# Side-chain swaps in a minibinder against Yersinia adhesin

Target, an adhesin from Yersinia: MLAGLFLPGKKVPDVGAIIVSDRIAFSTKQLDKKFKHAADFDVVTTKKNSETLKQYETAIKNHIDDTTTFEKGTYGFVKDSKVFFNPTTNNAVVIGKSGEFITGFKVIPGTPQYDNLMKNGVLR

Starting minibinder: MERRRRELEREAERRFRELRREIKRRLEEIRRRGGDISGLRQDYDDANDVLDDIYEEFKRALRRDPGVDAGKYYERADYVVEAFLKQAKLYD

In silico complex, binder last:
């Protein structure tokens, strides 16, 4: 499925955009702030601590490394951001221009938000 | 320098409060019409999160340098509000 080398800014032909999760910059502050979405990535817990924040980070990395995840559009609130969408889970992860993790959540089919992402390439 | 820093911070606080009120009013207008707006509510929460980030970045920059260009932070905040209002139009 995956073919060849992953290079910054380079896409694998005919298989869509693939990003290496090791190049994503995670901040504890952003993970903490966005932990409200962790259940969308199967991090189901009532506790927010260093362990569960790490679980959320790992889940985001797994989403990015999933071969069905592809680049689709931008996040409307952050200029030049990129959205990495998985059509199996309907999860989206937003990565900023400099490679920083911004947010991740499930986009619900049948909503205007889902339709806008699919039709116009804009998440939010 | 302390007086100027406080004045700029108070001005930014008023500006961001006004922006938050604007998106809140729009959300409430749509909510009153009924229907499922859970997606737009998420958009609203995220817009406020980004506005908070911008405001906090401004405060940190201001502490480091009272000559910081407040205008570029206001431009970013306006961009967020405009993006939210576009999302709200999907419910028209």
């Amino acid at each position: 499925m995956l073919a060849g080398l992953f290079l910054p800014g380079k896409k694998v032909p005919d298989v869509g955009a693939i990003i290496v999760s090791d190049r994503i910059a995670f901040s504890t502050k952003q993970l903490d702030k966005k932990f409200k979405h962790a259940a969308d990535f199967d991090v189901v817990t009532t506790k927010k601590n260093s362990e569960t924040l790490k679980q959320y980070e790992t889940a985001i990395k797994n989403h990015i490394d999933d071969t069905t995840t592809f680049e689709k559009g931008t996040y409307g609130f952050v200029k030049d951001s990129k959205v990495f969408f998985n059509p199996t889970t309907n999860n989206a992860v937003v990565i900023g221009k400099s490679g920083e993790f911004i947010t991740g959540f499930k986009v619900i089919p049948g909503t205007p938000q889902y339709d806008n992402l699919m039709k116009n390439g804009v998440l939010r | 320098m302390e007086r100027r820093r406080r004045e700029l911070e108070r001005e930014a606080e008023r500006r961001f409060r006004e922006l938050r009120r604007e998106i809140k009013r729009r959300l409430e207008e749509i909510r009153r019409r009924g229907g499922d707006i859970s997606g737009l509510r998420q958009d609203y929460d995220d817009a406020n999160d980004v506005l908070d980030d911008i405001y906090e970045e401004f405060k940190r920059a201001l502490r480091r340098d009272p000559g910081v260009d407040a205008g570029k932070y206001y431009e970013r905040a306006d961009y967020v509000v405009e993006a939210f209002l576009k999302q709200a139009k999907l419910y028209d």

All structures and binding effects here come from computation, not measurement.

## Q to F at position 87

The Q87F swap is predicted to help binding. Q87, on binder helix 3, touches target R124 and hydrogen-bonds to its backbone. F87 gives up that bond but spreads across target P112, Q113, N116 and R124, so broader packing probably pays for the loss. This variant becomes the template, the best design so far.

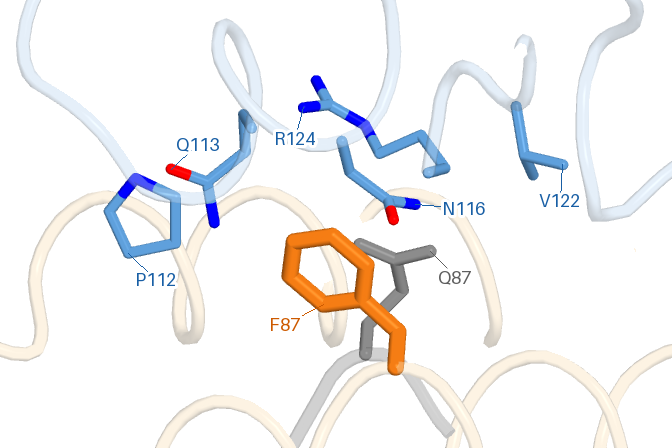
Q87F near target P112, Q113, N116, V122 and R124, with the old side chain gray, the new one orange and target residues blue. In every panel, a dashed line is a polar contact in that particular model; the text counts only contacts that most of the models share.

## D to N at position 53, V to A at position 80

This variant models D53N with V80A, and it appears to impair binding. On helix 2, neutral N53 trades a salt bridge with target K33 for hydrogen bonds to Q30 and K33. On helix 3, A80 only grazes target F77, where valine packs. Either loss could matter.

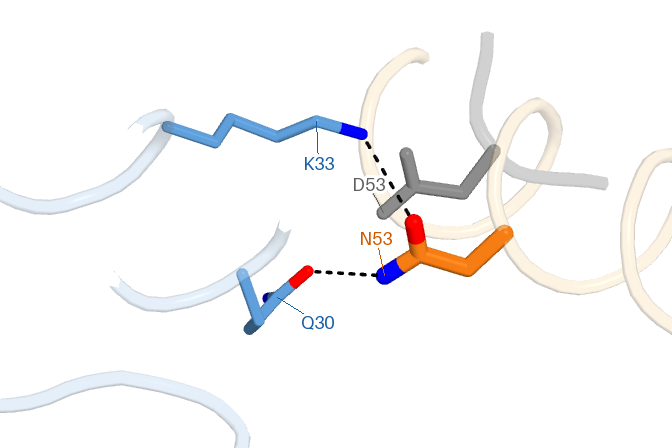
D53N beside target Q30 and K33.

## V to A at position 80

Carrying V80A alone, the binder underperforms the template in predicted binding. Alanine scarcely reaches target F77, and binder F84 loses that ring too. Thinner hydrophobic cover is the likely cost.

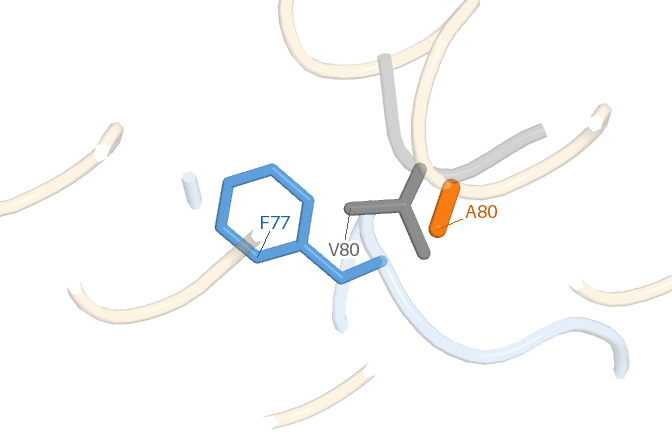
V80A beside target F77.

## L to Y at positions 40 and 90

The L40Y and L90Y pair is predicted to be roughly neutral for binding. Position 40 only brushes the target with either residue, while Y90 loses leucine's contact with target N116. Both seem peripheral, and the template stays.

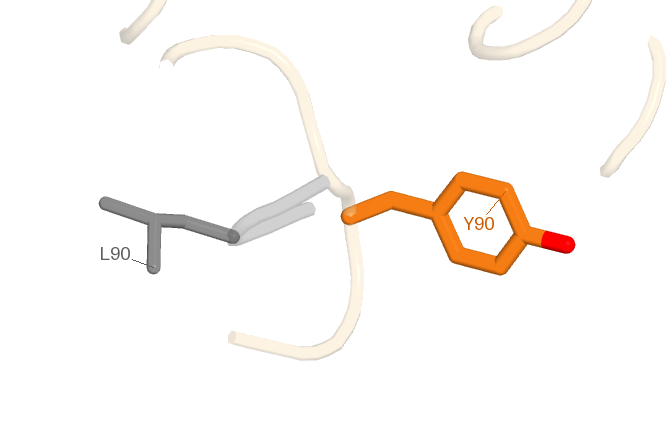
L90Y, with the old binder overlaid on the new pose and no target residue near enough to draw.

## D to Y at position 46

Here the modeled swap is D46Y, and it appears to impair binding severely. D46, on helix 2, touches target F77 and forms a salt bridge with R124. Tyrosine reaches F77, F105 and Q113 but has no charge. The previous variant loses that bridge at no net cost, so bulk may be the bigger problem.

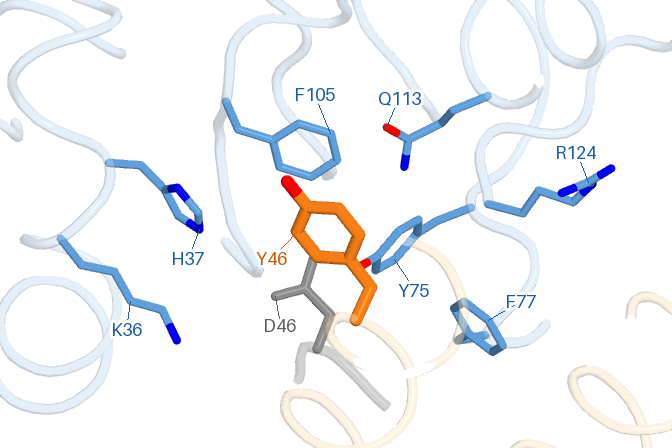
D46Y among target K36, H37, Y75, F77, F105, Q113 and R124.

## F to K at position 87

With F87K, the binder falls behind the template in predicted binding. The ring's packing disappears, and lysine puts a positive charge near target R124, which probably repels it.

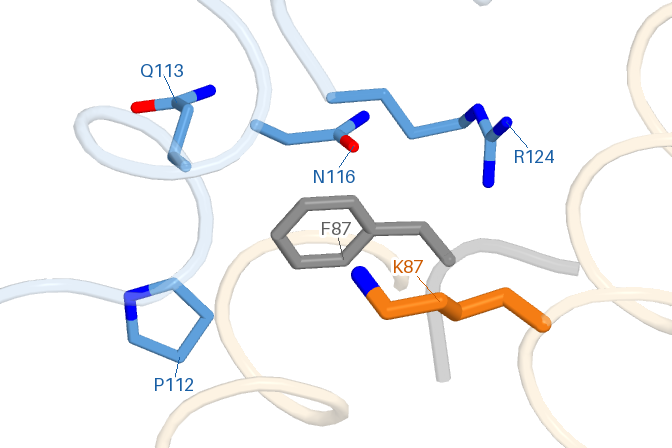
F87K near target P112, Q113, N116 and R124.

## A to F at position 47

The A47F swap is predicted to hurt binding badly. Both residues contact target F77, but neighboring binder D46 now loses it and D43 lets go of target Q113. A ring probably overfills a space that suits a methyl group.

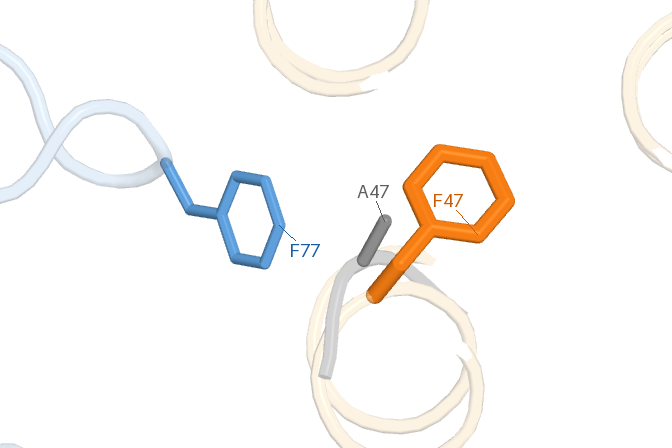
A47F beside target F77.

## F to L at position 84

Modeling F84L suggests much weaker binding. Leucine still packs against target F77, so the contacts don't explain the drop. The aromatic ring may fit better or brace the binder's own helices.

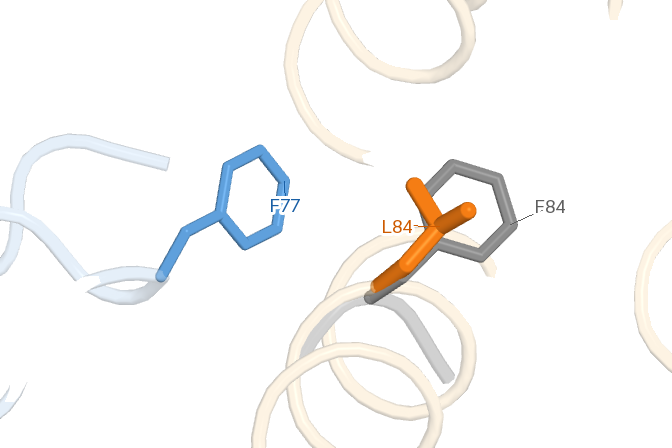
F84L beside target F77.

## F to G at position 84, F to H at position 87

A binder carrying F84G and F87H trails the template by far in predicted binding. G84 hardly meets target F77, and glycine tends to destabilize helices. H87 keeps target Q113 and R124 but loses P112 and N116. The two effects can't be separated.

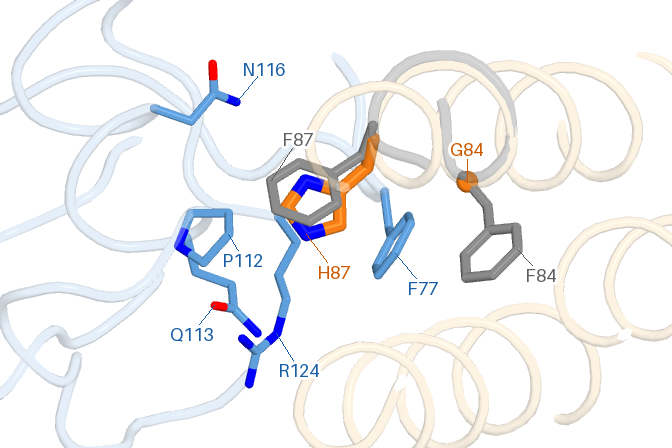
F84G and F87H with target F77, P112, Q113, N116 and R124.

## G to N at position 39

The G39N swap is predicted to hurt binding. Glycine, on helix 2, skims target Q113, and asparagine just skims T111 as well. These faint contacts offer no clear explanation.

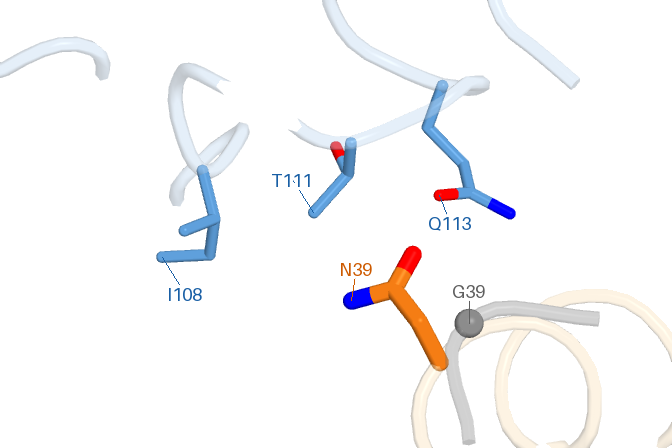
G39N near target I108, T111 and Q113.

## Y to K at position 79

This model has Y79K, which appears to impair binding sharply. The binder's tyrosine, on helix 3, lies against F77 and K79 in a target loop. Its replacement makes no lasting contact, plausibly because a flexible, positive chain poorly suits a ring and another lysine.

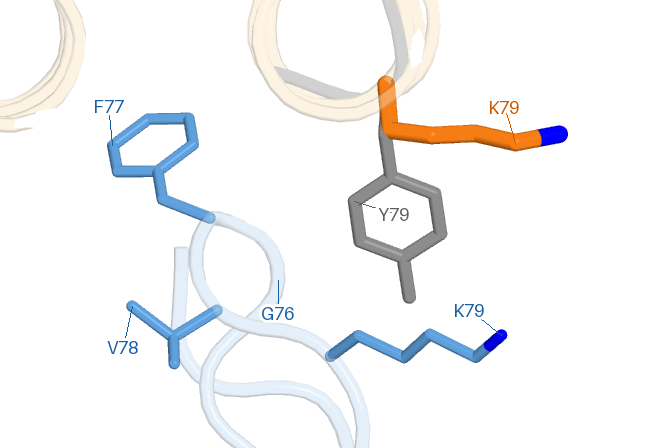
Binder Y79K beside target G76, F77, V78 and K79.

## Y to L at position 79, F to I at position 84

With Y79L and F84I, the binder falls far short of the template in predicted binding. L79 loses tyrosine's packing and merely brushes target G76, while I84 still meets F77. Both positions already look sensitive to losing a ring, so either could be responsible.

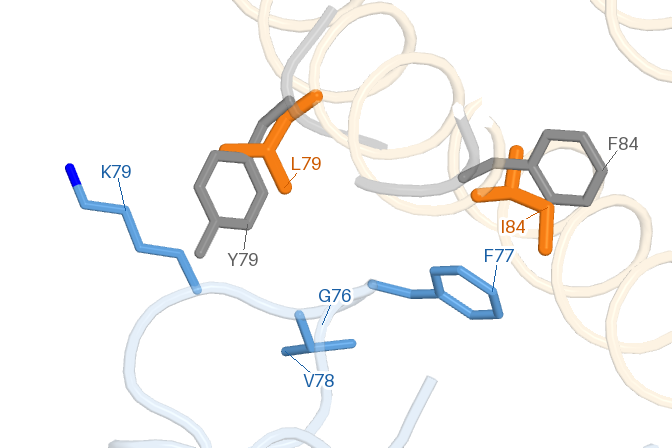
Y79L and F84I beside target G76, F77, V78 and K79.

## D to P at position 53, F to I at position 87

Together, D53P and F87I are predicted to hurt binding greatly. Proline removes the salt bridge to target K33 and may kink helix 2. I87 keeps most of phenylalanine's partners but misses target P112. Neither swap is tested alone.

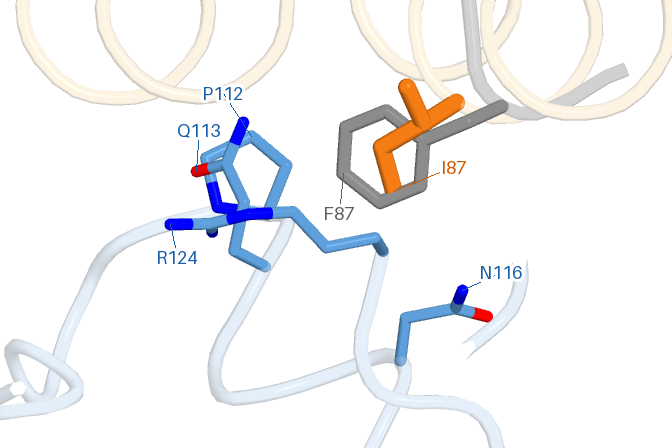
F87I near target P112, Q113, N116 and R124.

## E to D at position 56, V to A at position 80

This variant models E56D with V80A, and it appears to enhance binding. E56, on helix 2, has no stable partner, whereas the shorter D56 forms a salt bridge with target K33. A80 again only grazes target F77. The pose shifts: binder D43 gains F77, V50 gains V78 and D53 hydrogen-bonds to Q30, while the bridge from D46 to target R124 goes.

Since V80A alone is unfavorable, E56D probably drives the gain, though it may need alanine alongside it. Both swaps enter the template.

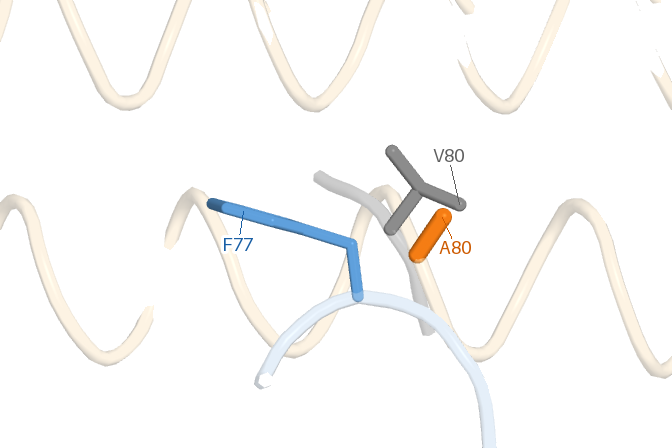
V80A beside target F77.

## A to V at position 47, D to S at position 52

Carrying A47V and D52S, the binder heavily underperforms the new template in predicted binding. V47 still touches target F77, but the pose moves and binder D43 and V50 lose that ring. Position 52 barely reaches target K33 either way. Crowding at 47 would echo A47F, though the lost negative charge could contribute.

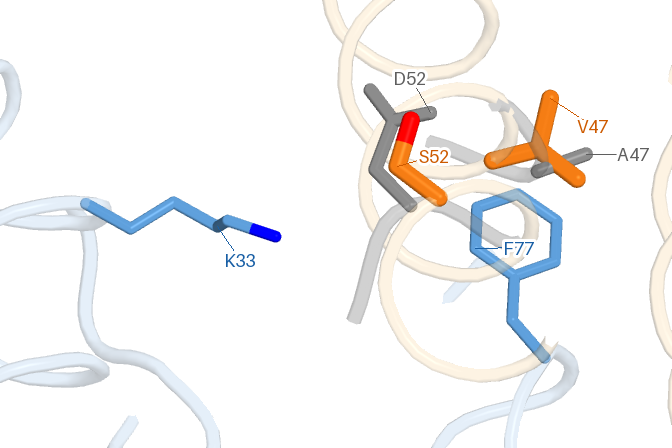
A47V and D52S with target K33 and F77.

## G to A at position 39, A to L at position 80

The G39A and A80L pair is predicted to hurt binding badly. Position 39 stays marginal. L80 packs against target F77, but the pose shifts and binder D43 and Y79 lose it. Leucine may be too large, although position 39 could also need its glycine.

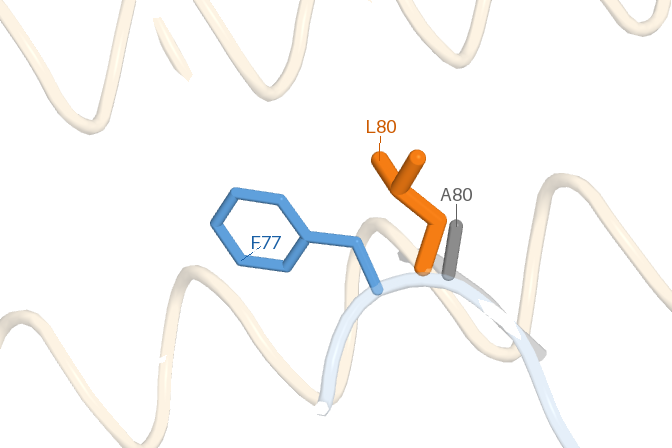
A80L beside target F77.

## Y to D at position 79

The modeled swap is Y79D, and it appears to weaken binding drastically. Tyrosine's packing on target F77, V78 and K79 vanishes, and the pose shifts. Aspartate finds no steady partner despite the target's lysine, suggesting that this site needs the ring's broad surface.

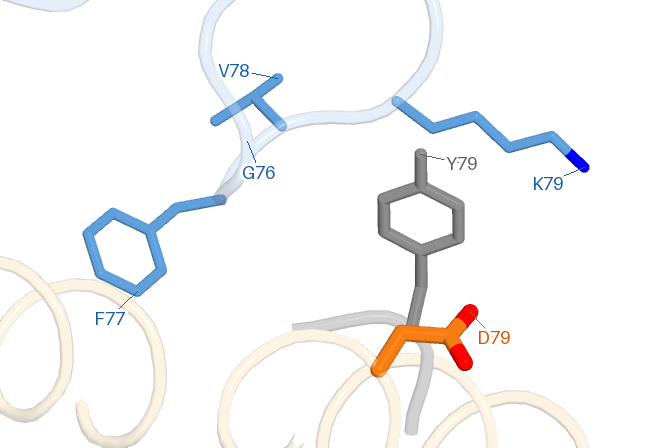
Binder Y79D beside target G76, F77, V78 and K79.

## What this target wants from a binder

The best design carries Q87F, E56D and V80A, and is predicted to bind far better than the start.

Final sequence: MERRRRELEREAERRFRELRREIKRRLEEIRRRGGDISGLRQDYDDANDVLDDIYDEFKRALRRDPGVDAGKYYERADYAVEAFLKFAKLYD

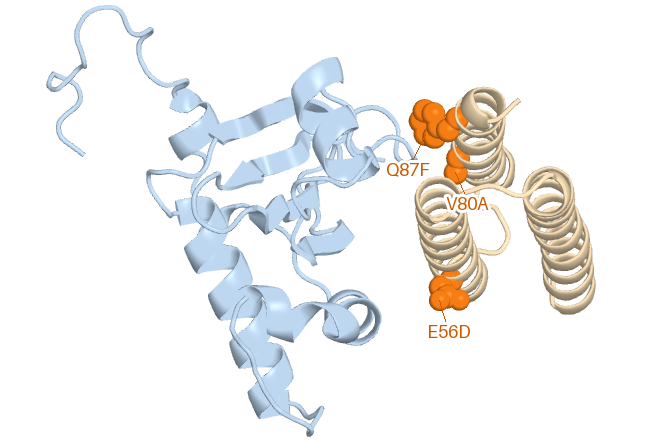
The final complex, with the target pale blue, the binder pale orange and side chains that differ from the start as orange spheres.

The predictions favor a close fit around target F77, supplied by binder D43, D46, A47, V50, Y79, A83 and F87. They prefer tyrosine at 79 and phenylalanine at 87, which ends up against target G76, F77 and R124. They also prefer phenylalanine at 84, although it is not among the final contacts. Position 47 does best as alanine, and alanine at 80 works alongside D56.

Around that center, the models favor acidic side chains on helix 2 facing the target's positive charges: D43 with R124, D49 with K36, D53 with K33 and K34, and D56 with K33.

They argue against bulk at 46 or 47, lysine at 87, replacing G39, and removing the rings at 79 or 84. Leucine at 80 and proline at 53 are also suspect, though each appears only in a paired swap.